Substitutions in a minibinder against a cupin domain protein

The target was a cupin domain-containing protein from Gammaproteobacteria.

Target sequence: MSVEKNLVWKNLINRNFDDPEWQWQDFREGVDILPLHGDPSQGCSSALLRYHPGAQIPRHLHVGTEFLFILRGSQRDERGEYHTGTFLINPTDTSHEIVSEEGCVVLAVWEKPVRFIKAG

Starting binder sequence: MTLYERMLAMSDDELVEYLKGKKPKLKKGSTTSDFIDFLEELVEEEEEFGEGDVIPDLAAFAFRRKKVFKELIQ

All structures and outcomes here were computed predictions, not laboratory measurements.

The first trial was E51→R, in a binder loop where the glutamate rested against the target's G120. With E51→R, predicted affinity stayed about where it was, and the starting design remained the running best. The arginine reached the target's A119 as well as G120. Neither has a charged side chain, which may be why the charge reversal mattered little here.

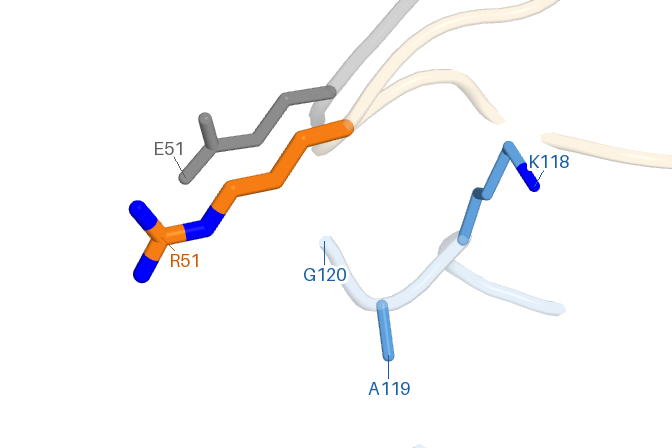
E51→R, with the old side chain in gray, the new one in orange and target residues K118, A119 and G120 in blue. Here and below, any dashes link polar atoms that lie close in one sampled model; the text counts only contacts that most of the models share.

Next came V54→E in the binder's strand, where the valine lay against the target's R115. In this variant the modelled hold on the target was stronger, and it became the running best. The glutamate touched both L61 and R115 of the target. An acid beside an arginine probably added an attraction that valine could not supply.

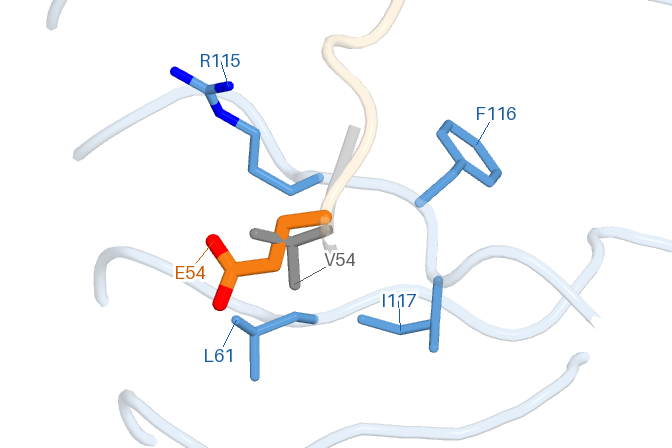
V54→E with target residues L61, R115, F116 and I117.

T32→N changed a threonine in the binder's third helix that only grazed the target's D26. It left the design a stronger predicted binder and was carried forward with E54. The asparagine made fuller contact with D26, perhaps because its amide reaches a little farther and offers hydrogen-bond donors near the acid.

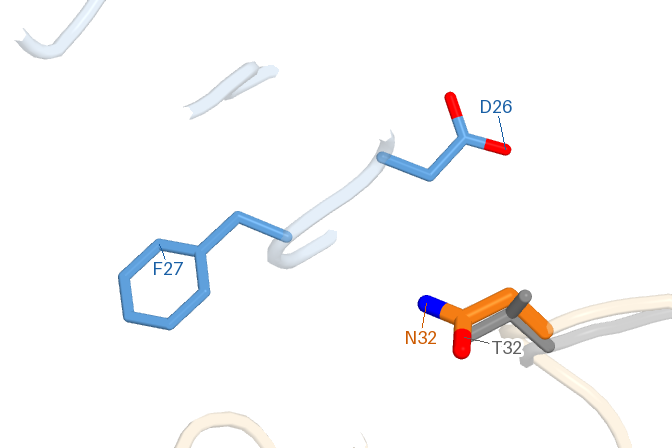
T32→N with target residues D26 and F27.

A60→Q replaced an alanine in the fourth helix that nestled against the target's F27, P40 and S41. Predicted affinity fell sharply. The glutamine kept F27 and P40 but lost S41, while the binder's N32 came away from the target's D26 and its F63 from the target's F27. The longer side chain probably lacked room and displaced its neighbors.

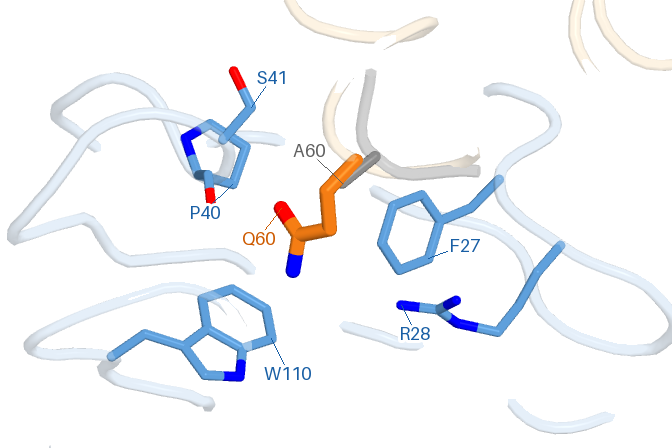
A60→Q with target residues F27, R28, P40, S41 and W110.

D57→E lengthened a loop residue that formed a salt bridge with the target's R28 and leaned on its F116. The variant's computed hold was much weaker. The glutamate kept both interactions and added the target's V114. Elsewhere, binder A59 gained target F27, and binder F63 lost target P40. The extra methylene may have shifted the fourth helix, though the contacts hardly explained so large a loss.

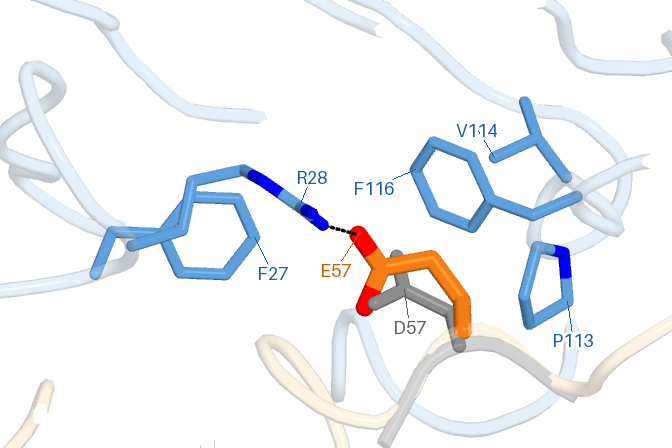
D57→E with target residues F27, R28, P113, V114 and F116.

P56→R altered the loop proline just after the strand, which brushed the target's R115. It left a far weaker predicted binder, with no reliable placement on the target. Repulsion from R115 and the loss of proline's backbone rigidity were both plausible causes, but there were no dependable contacts to check.

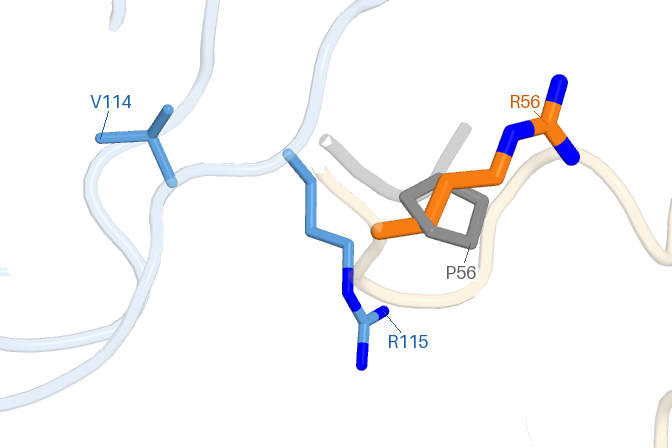
P56→R laid onto the earlier design's pose, with target residues V114 and R115.

N32→D returned to the third helix, where the asparagine sat against the target's D26. With this substitution, predicted affinity fell. The aspartate still touched D26, but brought a negative charge close to another. Since aspartate and asparagine have nearly the same shape, repulsion was the likely cost.

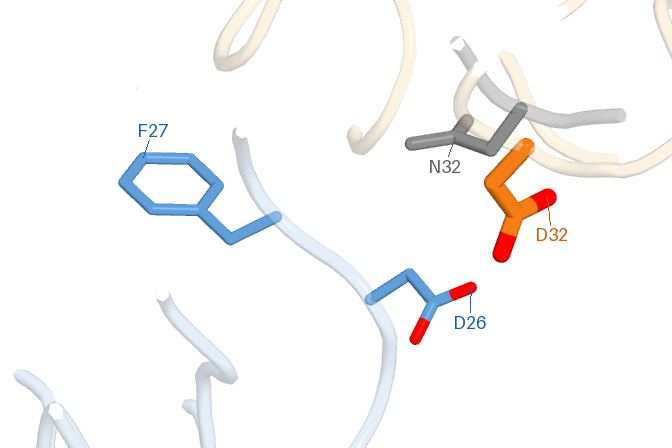
N32→D with target residues D26 and F27.

F49→Q replaced a loop phenylalanine that lay against the target's K118. In this variant the modelled hold was weaker. The glutamine found no lasting partner, and the binder also lost E44's salt bridge and G52's backbone hydrogen bond to K118, along with E51's contact with the target's G120. A nonpolar group against the lysine's hydrocarbon stem probably helped keep this region in place.

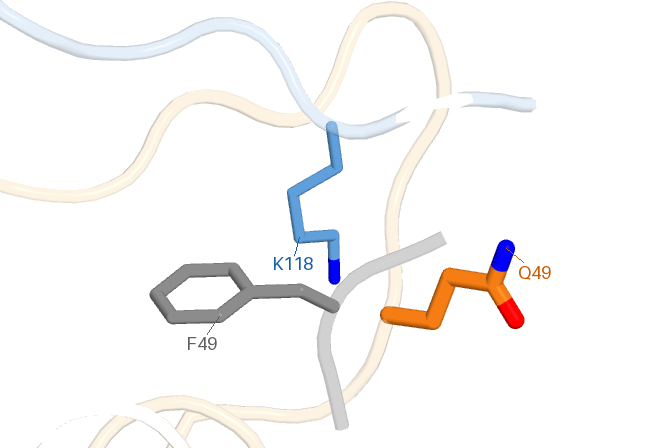
F49→Q with target residue K118.

A59→P changed a fourth-helix alanine that touched the target's R28. It left the design a weaker binder in the prediction. The proline contacted the target's R28 and F116, but the salt bridge from binder D57 to R28 disappeared. The ring may have disturbed that pairing, at a cost the added contact did not repay.

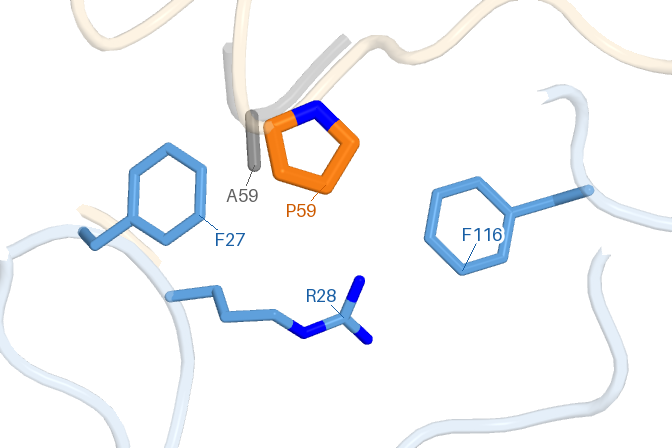
A59→P with target residues F27, R28 and F116.

N32→I put a branched hydrocarbon in place of the asparagine facing the target's D26. Computed affinity dropped steeply. The isoleucine still touched D26, so contact alone did not explain the result. Taken with threonine and aspartate, it suggested that this spot preferred a neutral amide able to donate hydrogen bonds.

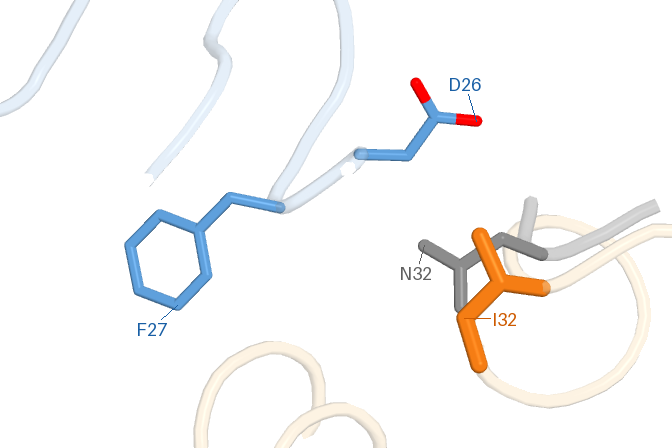
N32→I with target residues D26 and F27.

E51→R was then tried on the running best, which now carried E54 and N32, with the loop glutamate still against the target's G120. This time the predicted hold was weaker. The arginine had no consistent partner, binder N32 lost target D26, and binder F49 and G52 lost their respective contact and backbone bond with target K118. The effect apparently depended on the rest of the binder, though the contacts did not reveal why.

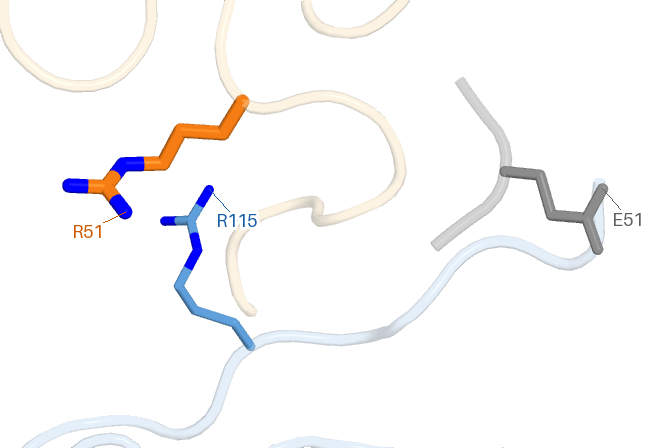
E51→R with the old binder laid onto the new pose, near target residue R115.

G52→A added a methyl group to a strand glycine whose backbone was hydrogen-bonded to that of the target's K118. It left a weaker predicted binder. The alanine only skimmed K118, the binder's E44 and F49 lost their interactions with that lysine, and its E51 left the target's G120. Glycine may have allowed a backbone shape or close approach that alanine could not match.

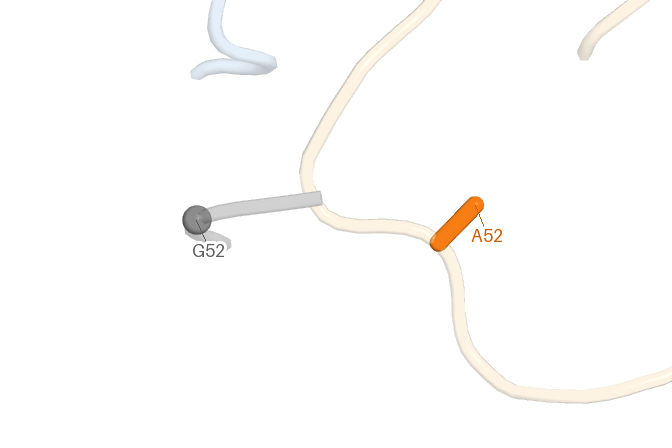
G52→A with the old binder laid onto the new pose and no target residue close enough to draw.

I55→E changed a strand isoleucine that shared a backbone hydrogen bond with the target's F116 and pressed against its F116 and K118. Predicted affinity fell a long way, and no trustworthy bound arrangement emerged. Placing a charge against the phenylalanine probably spoiled a hydrophobic contact that supported the strand pairing.

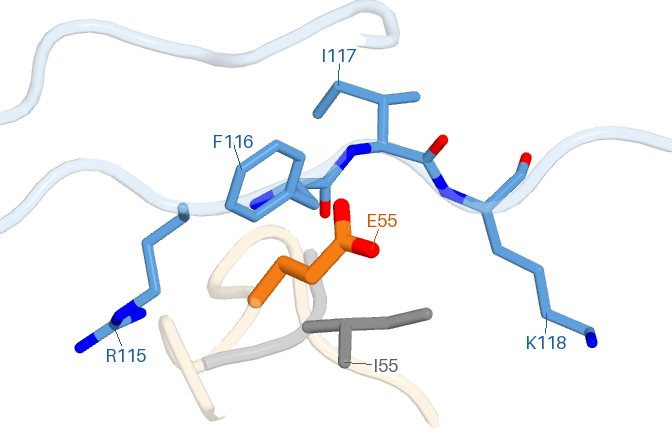
I55→E laid onto the earlier design's pose, with target residues R115, F116, I117 and K118.

I55→L exchanged that same isoleucine, on the target's F116 and K118, for its isomer. The variant's modelled hold was weaker. The leucine preserved the backbone bond and the K118 contact but no longer nestled against F116. Being hydrophobic was apparently not enough, and isoleucine's branch near the backbone probably suited both the strand and this surface better.

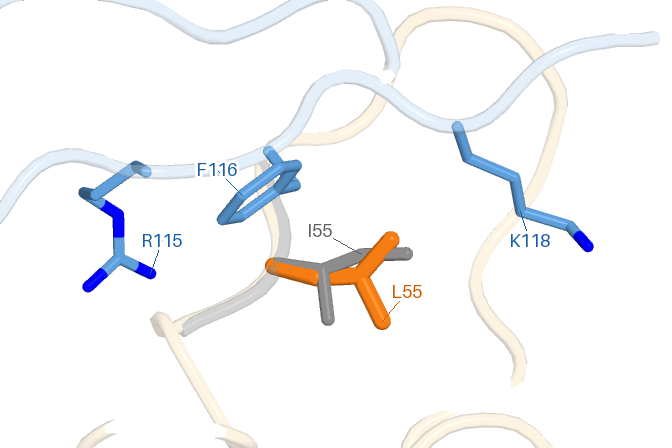
I55→L with target residues R115, F116 and K118.

K66→L replaced a fourth-helix lysine that was hydrogen-bonded to the target's Q25. It left the design a much weaker predicted binder. The leucine made only glancing contact with Q25. Its side chain cannot form hydrogen bonds, so losing that polar link was the likely cause.

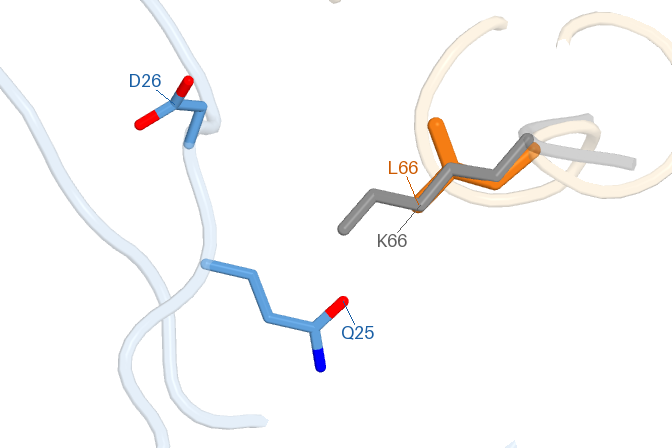
K66→L with target residues Q25 and D26.

A59→E revisited the fourth-helix alanine beside the target's R28. With this substitution, computed affinity fell sharply, and the binder could not be placed with any certainty. An acid next to an arginine might seem attractive, but R28 already paired with the binder's D57. A second, larger acid may have crowded that pair and repelled the aspartate.

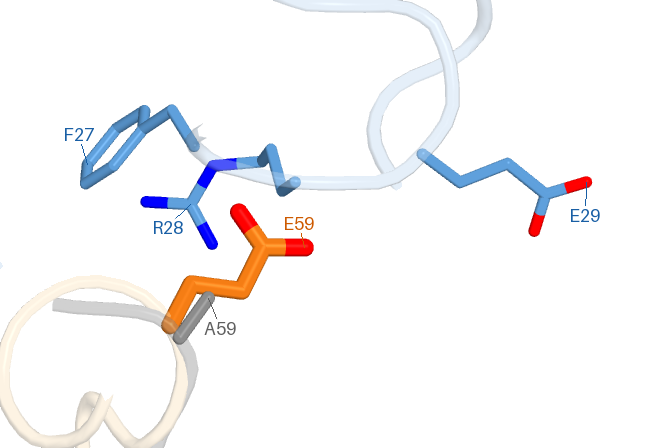
A59→E laid onto the earlier design's pose, with target residues F27, R28 and E29.

F49→I went back to the loop phenylalanine on the target's K118. In this variant the predicted hold was stronger, and I49 joined E54 and N32 in the running best. The isoleucine also lay against K118, so the contacts did not explain the gain. It kept the nonpolar character that glutamine lacked, and may have fitted the lysine more comfortably than a ring.

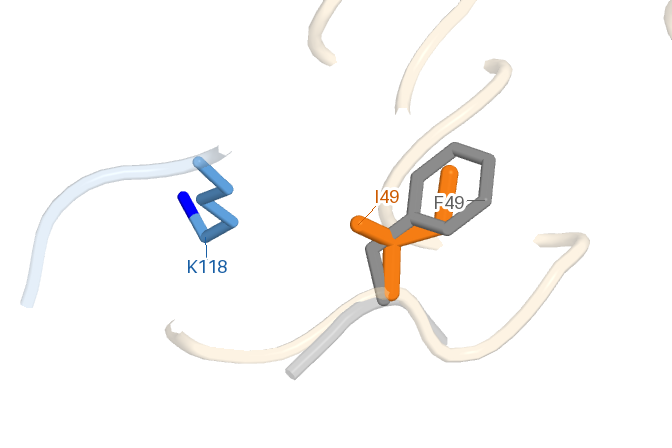
F49→I with target residue K118.

R64→K changed a fourth-helix arginine that touched the target's D39 and formed a salt bridge with it. The design was predicted to be about as good a binder, and the running best kept arginine. The lysine stayed against D39 without the salt bridge, suggesting that a nearby positive charge sufficed or that the bridge contributed little.

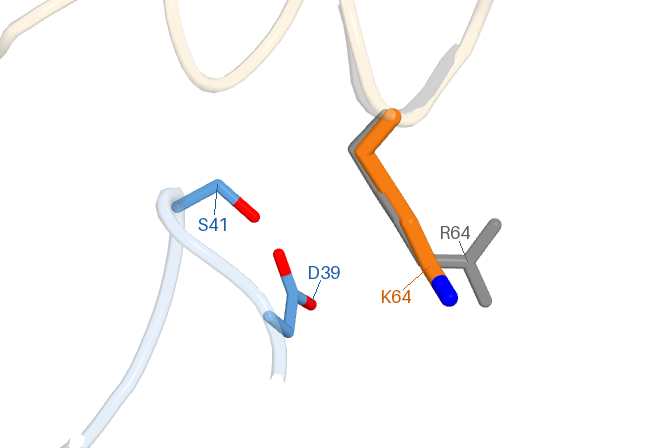
R64→K with target residues D39 and S41.

A59→G removed the methyl group from the alanine resting on the target's R28. Predicted affinity stayed roughly where it was, and alanine was retained. The glycine only brushed the target's F27 and R28, while the binder's I36 came into contact with R28, perhaps compensating. Alongside proline and glutamate, this suggested that the position mainly needed to stay small.

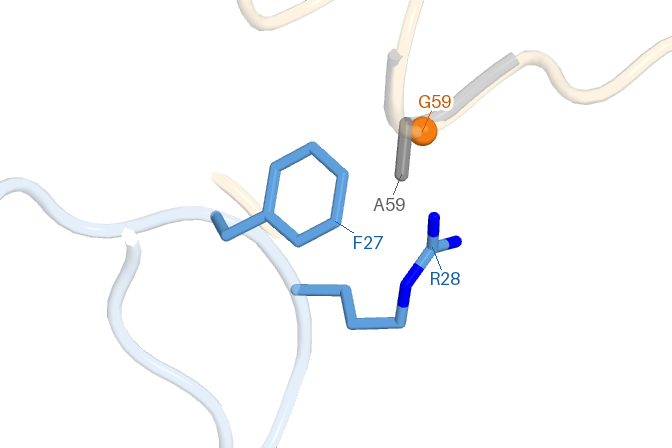
A59→G with target residues F27 and R28.

The overall best design was T32→N + F49→I + V54→E. It had a confidently modelled interface and was predicted to bind far better than the start. In its model, binder E54 formed a salt bridge with target R115, and binder N32 made a hydrogen bond to the backbone of target F27, both consistent with the chemistry inferred above.

Final binder sequence: MTLYERMLAMSDDELVEYLKGKKPKLKKGSTNSDFIDFLEELVEEEEEIGEGDEIPDLAAFAFRRKKVFKELIQ

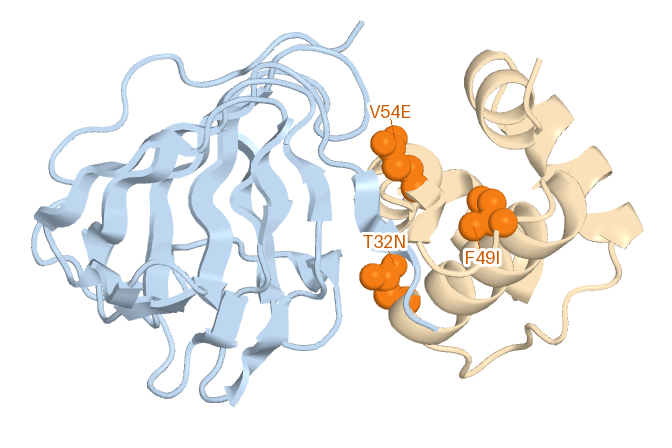
The whole final complex, with the target in pale blue, the binder in pale orange and the side chains that differ from the start as orange spheres.

Taken together, the predictions favored a binder strand that paired, backbone to backbone, with the target's F116 and K118. Along it they preferred glycine at binder position 52, glutamate at 54 facing the target's R115, and isoleucine at 55 against its F116. On either side, they favored a nonpolar residue at 49 against the target's K118, with isoleucine the best tried, then proline at 56 and the short acid aspartate at 57 for the target's R28.

On the binder's helices, the predictions favored a neutral amide at 32 beside the target's D26, small residues at 59 and 60, and a hydrogen-bonding lysine at 66 for the target's Q25. Either arginine or lysine served at 64, opposite the target's D39. The binder's F63 covered the target's patch around F27, I33 and P35, but was never substituted, so its importance went untested. The substitutions to avoid, by these predictions, were added bulk at 52, 59 or 60, a longer acid at 57, an acid at 32 or 55, arginine at 51 or 56, glutamine at 49, even leucine at 55, and a hydrocarbon in place of the polar group at 32 or 66.